The target was the transcriptional regulator SlyA from Planctomycetia, possibly a single domain of it.

Target sequence: MLQYDFENSLGYWLTTTHQSYMRLFNERLAPHGITFRQAQLLGWLAIDGPMSQTELAARMLVEPPSLVGILDRAEQAKLIERRPCPNDRRVKQIHALPSAKKTWKQIAEVGREIRKQAMEGLTENEIRTLQRLLVKVRENVSPQTADTR

Starting binder, a 70-residue minibinder: MTEDEKLLVRLYNAYIAAENEYNRRVGTHEDMLISGSEAEKAESFRQMDAANLAWADAFDRYNKQYVKLQ

A model of the two together, with the target as the first chain:
């Protein structure tokens, strides 16, 4: 009984917490004319640099065909462009445009505010513990655990 | 299949449909951010937010039935 409830409770809380984050981000990003999905797109490019559509789809957890429309809108909004890869000209890489730097600064400010709100009432130790636990859970459920012993 | 198993399938399908509808509404709102009036931007945002809530509700219903059958 206890083990049953714990396992389902974890998945439920992870999913519903993420959905609440999405709603809050969209609300706070609305004045800046950007969606949470576009913020995630720019975030991955900021962290990992330019990458292929397939690589970006994997990071955004969407099927590659679904990303086409997302990228078309982001390119029309002057957030990204597609460039031939220097090492393989058959592959296009997604690049954040310089015009998106102001937008990314606004996203980062919103992100800091949301993190502060989300962590309200938690001690520094609780925050560190929460992050450590989430990293471990993510590793346990991820298909890739290579390069660890 | 039992009636409870048939309900689980229906709730899963509804959850997936709500997710698809949310993603469609995000796209519509993104289109309005590019070329829409202020009224169209506000309406598309409201519809995207409503779709997000509907997606969360559909997940909650699916999860409750899933837990019942474990």
């Amino acid at each position: 009984m206890l083990q049953y409830d714990f396992e389902n409770s974890l998945g439920y809380w992870l999913t519903t917490t993420h959905q609440s984050y999405m709603r809050l981000f969209n609300e706070r990003l609305a004045p800046h004319g950007i969606t949470f999905r576009q913020a995630q797109l720019l975030g991955w490019l900021a962290i990992d640099g330019p990458m292929s559509q397939t690589e970006l789809a994997a990071r955004m957890l969407v099927e590659p065909p679904s990303l086409v429309g997302i990228l078309d809108r982001a390119e029309q909004a002057k957030l990204i462009e597609r460039r031939p890869c220097p090492n393989d000209r058959r592959v296009k890489q997604i690049h954040a445009l310089p015009s998106a730097k102001k937008t990314w600064k606004q996203i980062a400010e919103v992100g800091r505010e949301i993190r502060k709100q989300a962590m309200e009432g938690l001690t520094e130790n609780e925050i560190r513990t929460l992050q450590r636990l989430l990293v471990k859970v993510r590793e346990n459920v991820s298909p890739q655990t290579a390069d660890t012993r | 299949m039992t009636e409870d198993e048939k309900l689980l399938v229906r709730l899963y399908n509804a959850y997936i449909a709500a997710e698809n509808e949310y993603n469609r509404r995000v796209g519509t709102h993104e289109d309005m951010l590019i070329s829409g009036s202020e009224a169209e931007k506000a309406e598309s945002f409201r519809q995207m937010d409503a779709a997000n809530l509907a997606w969360a509700d559909a997940f909650d219903r699916y999860n409750k039935q899933y837990v019942k059958l474990q």

Nothing here was measured: every structure and every effect on binding was predicted by a model.

## Step 1: Y22F

We began with Y22F in the binder's first helix, where tyrosine hydrogen-bonded to target N26. The predicted consequence for complex formation was a loss, so the starting design stayed. Phenylalanine rested against target M22, but without a hydroxyl it could not make that bond, which likely mattered. Binder D31 also lost its salt bridge to target R73.

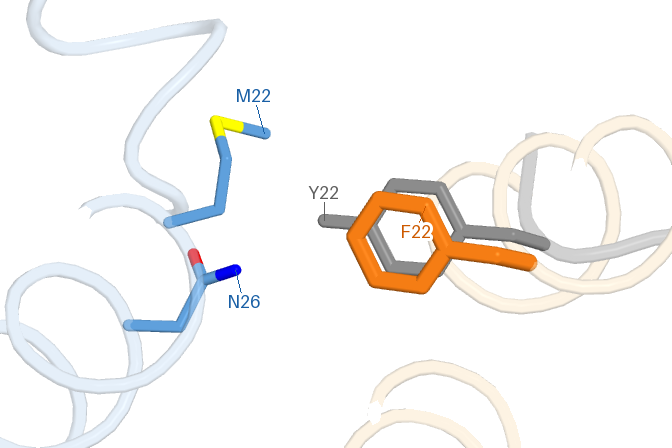
Y22F beside target M22 and N26, with the old side chain gray, the new one orange and target residues blue. In every panel, a dashed line is a polar contact in that particular model; some don't hold up in repeat predictions, and the text doesn't count them.

## Step 2: F45K

In the second helix, F45K replaced a ring lying against target N26, E27 and A30. Predicted recognition of the target was far poorer. The model could no longer place the binder reliably, suggesting that a flexible, charged lysine was no substitute for a broad nonpolar surface.

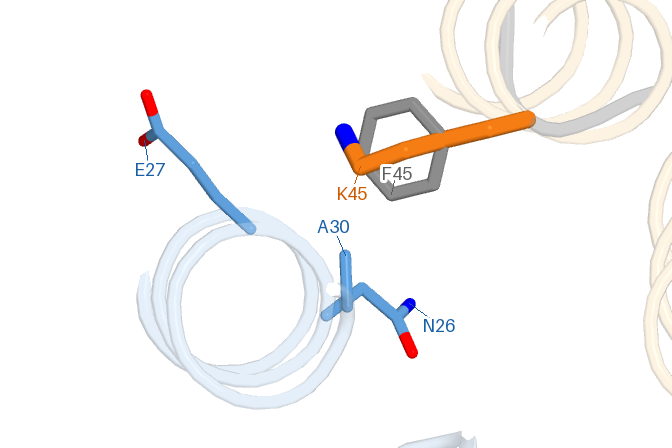
F45K overlaid on the earlier pose, with target N26, E27 and A30.

## Step 3: M48Q/V67I

M48Q/V67I changed a methionine touching target N26 and a valine touching target Y4. This variant was predicted to bind less strongly. Glutamine only grazed target N26 and T35, isoleucine met target F6, and binder Q70 left target Y4. Either mutation could have been responsible.

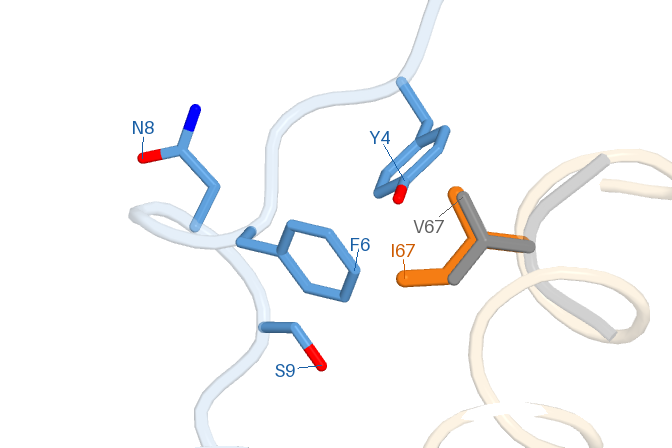
V67I with target Y4, F6, N8 and S9.

## Step 4: M48H

M48H changed that same methionine beside target N26, this time alone. Once it was introduced, the design became a much weaker binder in the prediction, with no dependable bound arrangement. A rigid, polar ring perhaps could not fit where a pliable, nonpolar chain had.

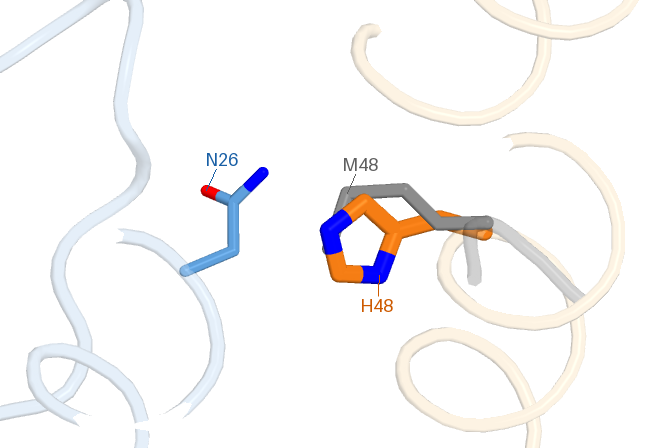
M48H next to target N26.

## Step 5: L33E

Back in the first helix, L33E replaced a leucine that leaned on the target's loop residues G33 and I34. The computed effect on binding was about neutral, and the mutation was not kept. Glutamate retained the contact with target G33, while binder I34 and W55 picked up target A77 and Q19, respectively. Leucine seemed dispensable here.

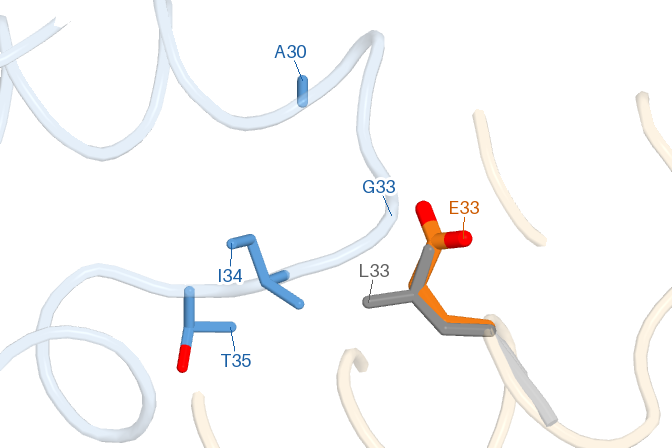
L33E with target A30, G33, I34 and T35.

## Step 6: N52D

N52D put an acid in place of an asparagine resting on target R23. This binder was predicted to fall far short of the best design so far, and its position on the target became uncertain. We might have expected aspartate to pair with the arginine, and the contacts did not explain the loss.

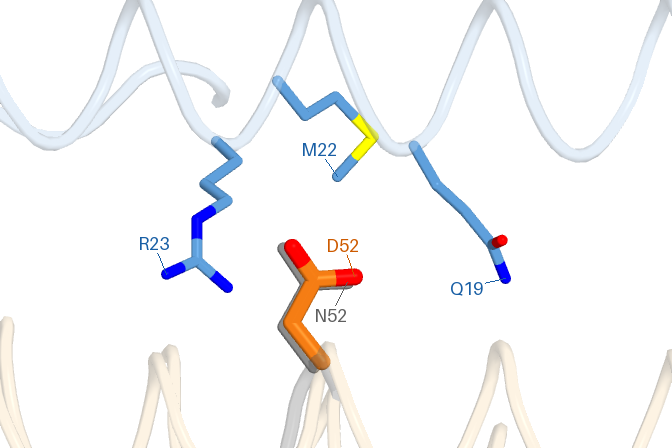
N52D near target Q19, M22 and R23.

## Step 7: E30N/W55R

E30N/W55R altered both helices. Binder E30 had hydrogen-bonded to target T35, formed a salt bridge with R37 and touched Q38 and R73, while binder W55 lay against target M22. For complex formation, the model predicted a loss. It found no trustworthy placement, and we could not separate the removal of the acid from the removal of the ring.

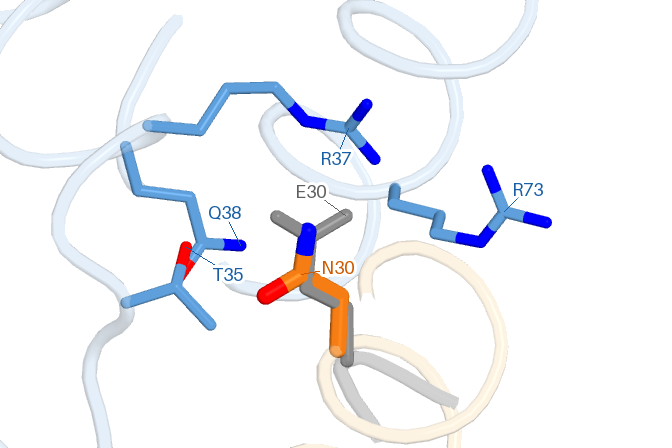
E30N superimposed on the earlier pose, with target T35, R37, Q38 and R73.

## Step 8: D49L

D49L replaced an aspartate that formed a salt bridge with target R23. Modelled recognition of the target was essentially intact, and the starting design remained our reference. Leucine settled against target E27, and binder Y22, W55 and Y66 gained contacts with target M22, Q19 and N8, respectively. These may have offset the missing salt bridge, or it may have contributed little.

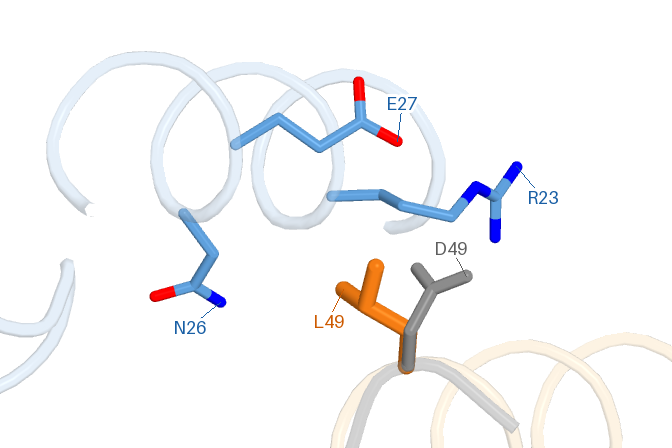
D49L with target R23, N26 and E27.

## Step 9: V26Y/F59Q

In V26Y/F59Q, the original valine had touched target T35 and R37, and the phenylalanine had covered target Y12, T15 and T16. The variant was expected to bind far less strongly, and no convincing complex emerged. Crowding at binder position 26 and lost nonpolar contact at 59 were both plausible causes.

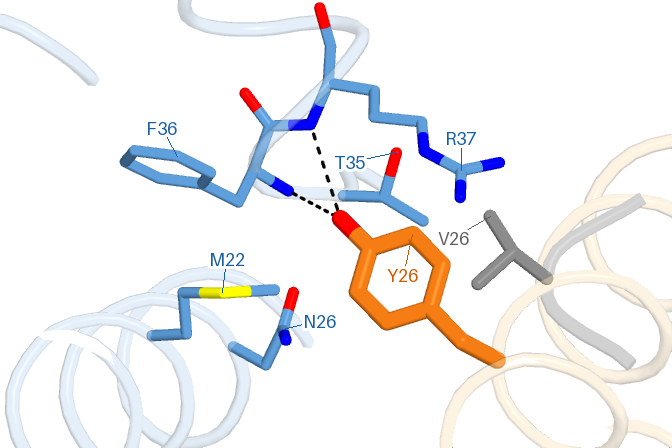
V26Y among target M22, N26, T35, F36 and R37.

## Step 10: F45I/M48F

F45I/M48F changed two residues that both touched target N26, with F45 also reaching target E27 and A30. With these in place, we had a far weaker predicted binder whose docking was unresolved. Both replacements were hydrophobic, so this patch seemed to depend on shape too, though neither mutation could be blamed alone.

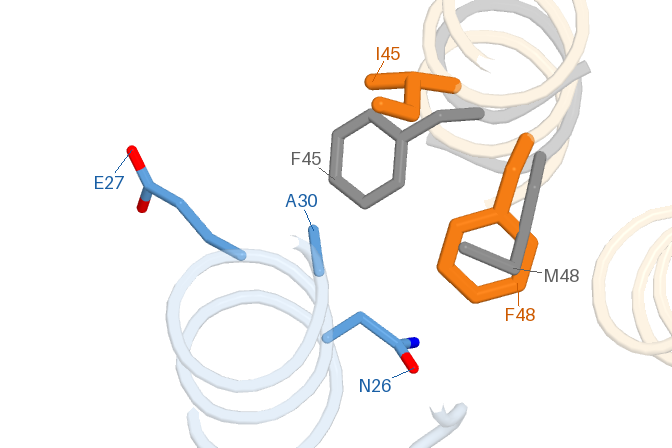
F45I/M48F laid over the earlier pose, with target N26, E27 and A30.

## Step 11: N52S/D60H

N52S/D60H replaced the asparagine against target R23 and an aspartate hydrogen-bonded to target Y12. The predicted effect on binding was favorable, and this became the best design so far. Serine still touched target R23, and histidine kept the bond to Y12 while reaching target F6. Binder K64 also met F6, and binder Y22 met target M22, although Q70 left target Y4. The added contact may have helped, but the credit belonged to the pair.

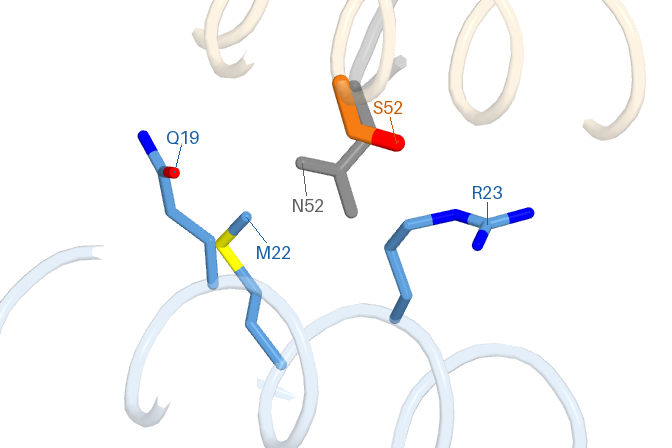
N52S near target Q19, M22 and R23.

## Step 12: F59M

On that new background, F59M replaced the ring spanning target Y12, T15 and T16. The binder was expected to underperform the best design so far. Methionine held on to target Y12 and T15 but not T16, so a slimmer side chain apparently covered this surface less well.

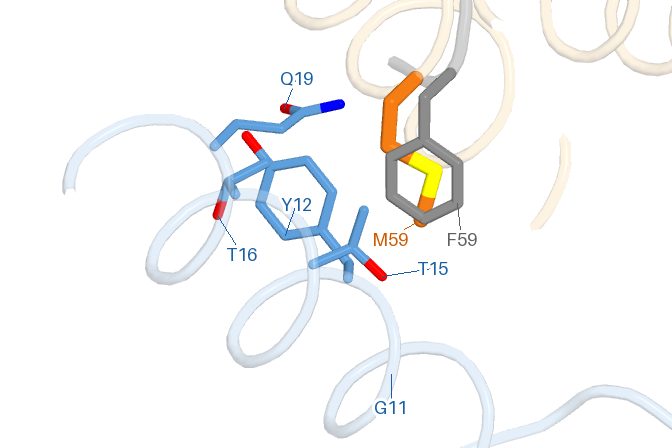
F59M with target G11, Y12, T15, T16 and Q19.

## Step 13: N63W

One helical turn along, N63W replaced an asparagine that touched only target Y12. The modelled consequence for complex formation was a gain, and we carried the mutation forward. Tryptophan spread across target F6, S9, G11 and Y12. Its large ring probably buried surface that asparagine could not reach, helped by the room that a glycine leaves.

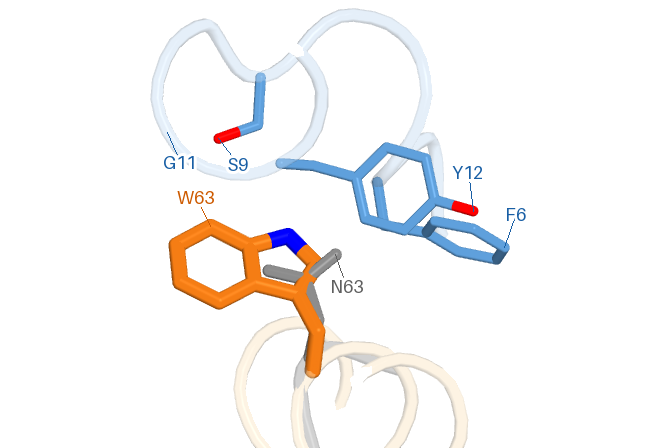
N63W against target F6, S9, G11 and Y12.

## Step 14: F59H

With W63 in place, F59H revisited the phenylalanine over target Y12, T15 and T16. In this variant, predicted recognition was poorer. Histidine, like methionine, missed target T16, and binder W63 lost target S9 and G11. Together, the two substitutions suggested that position 59 needed a large nonpolar ring.

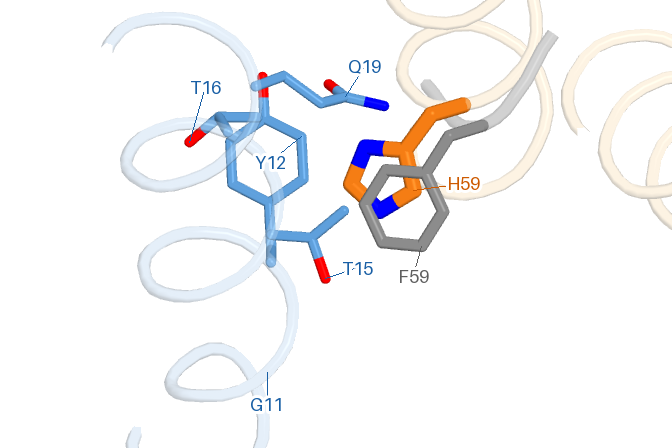
F59H with target G11, Y12, T15, T16 and Q19.

## Step 15: S52E

S52E replaced the serine, which in the best design so far touched target R23 and hydrogen-bonded to it. The model predicted that the variant would bind much less strongly. Glutamate touched the arginine without a hydrogen bond or salt bridge, and binder V26 lost target T35. As with N52D, an acid seemed unwelcome here despite the positive charge nearby.

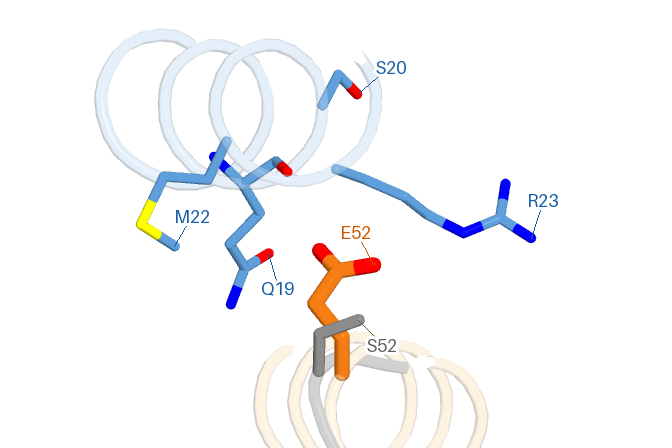
S52E near target Q19, S20, M22 and R23.

## Step 16: G27D

G27D added a side chain in the first helix, where glycine had offered target R73 a backbone hydrogen bond. The design became a tighter predicted binder and took over as the best design so far. Aspartate formed salt bridges with target R37 and R73. That charge pairing likely outweighed the contacts lost between binder V26 and target T35, and between binder S52 and target R23.

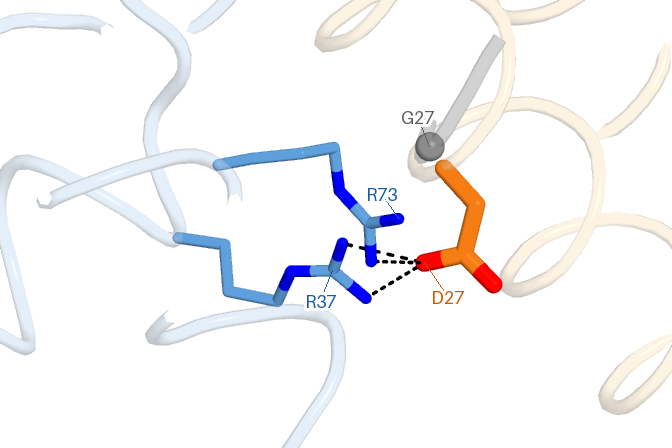
G27D with target R37 and R73.

## Step 17: S52A/V67A

S52A/V67A trimmed a serine that now only brushed target M22 and R23, and a valine touching target Y4. The expected effect on binding was roughly neutral, and neither mutation was adopted. Binder A52 touched target R23, A67 skimmed target F6, and W63 traded target G11 for F6. The serine hydroxyl appeared unnecessary, at least in this combination.

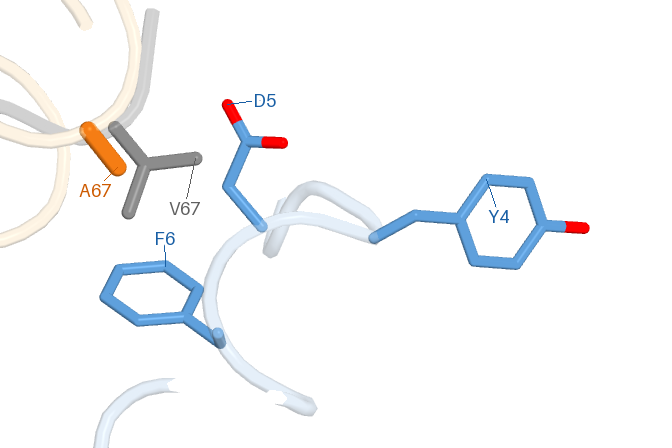
V67A with target Y4, D5 and F6.

## Step 18: Y22I

Y22I replaced the tyrosine that lay on target M22 and hydrogen-bonded to target N26. In the prediction, this binder trailed the best design so far by a wide margin. Isoleucine made no lasting contact with the target, and binder W55 shifted from target M22 to T15 and Q19. Taken with Y22F, this suggested that both the ring's reach and its hydroxyl mattered.

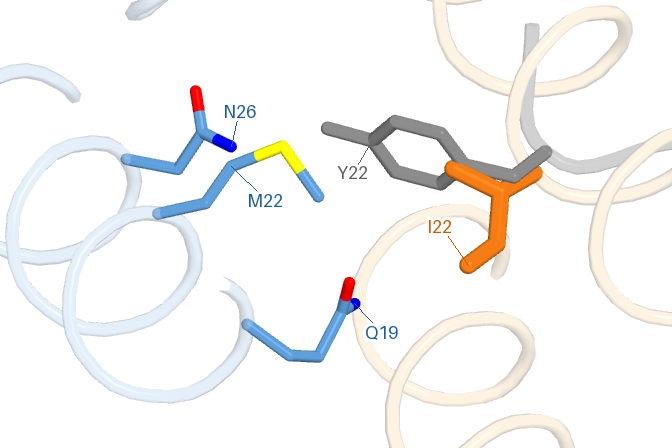
Y22I with target Q19, M22 and N26.

## Step 19: V67A

V67A, on its own, shortened the valine against target Y4. The model predicted no real difference in complex formation, so valine stayed. Alanine touched target Y4 and F6, and binder W63 again exchanged target G11 for F6. This end of the helix seemed to tolerate a smaller residue, implying that S52A had been roughly neutral too.

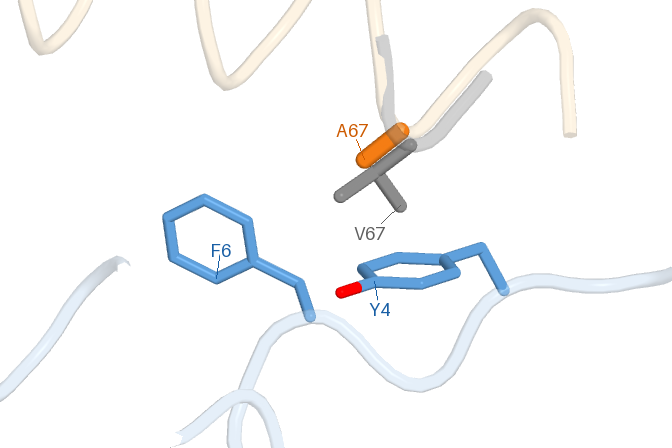
V67A beside target Y4 and F6.

## What the target wants

The best design overall came from step 16 and carried G27D/N52S/D60H/N63W. It was predicted to bind far better than the starting design, with a confidently modelled interface.

Final sequence: MTEDEKLLVRLYNAYIAAENEYNRRVDTHEDMLISGSEAEKAESFRQMDAASLAWADAFHRYWKQYVKLQ

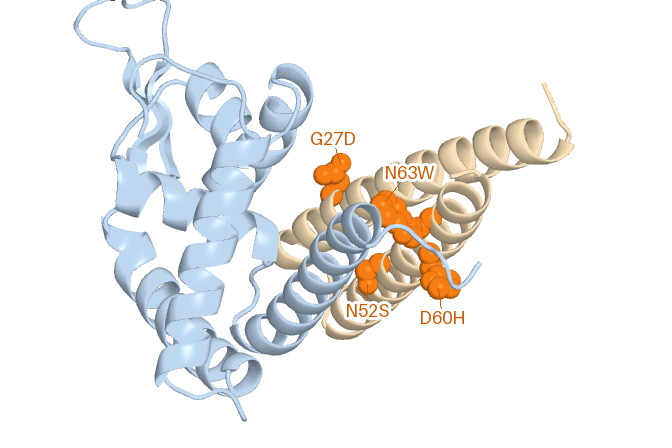
The final complex, with the target pale blue, the binder pale orange and side chains that differ from the start as orange spheres.

On the binder's first helix, the predictions favored acids facing target R37 and R73. Binder D27 and E30 paired with both arginines and D31 with R73, although only D27 was tested alone. They also favored tyrosine at binder position 22, with its ring on target M22 and its hydroxyl reaching target N26.

On the second helix, they favored nonpolar side chains of particular shapes: F45 and M48 around target N26, F59 across target Y12, T15 and T16, and W63. In the final model, that tryptophan touched target Y4, N8, G11 and Y12 and hydrogen-bonded to Y4. Binder H60 kept a hydrogen bond to target Y12, but its benefit was never separated from that of S52. Position 52 suited a small, uncharged residue, while L33E, D49L and V67A showed where the binder had some freedom.

The predictions argued against acids at binder position 52, lysine at 45, histidine at 48, phenylalanine or isoleucine at 22, and methionine or histidine at 59. A nearby arginine was not reason enough to add an acid: predicted binding improved at position 27, where salt bridges formed, and fell sharply at 52, where none was seen.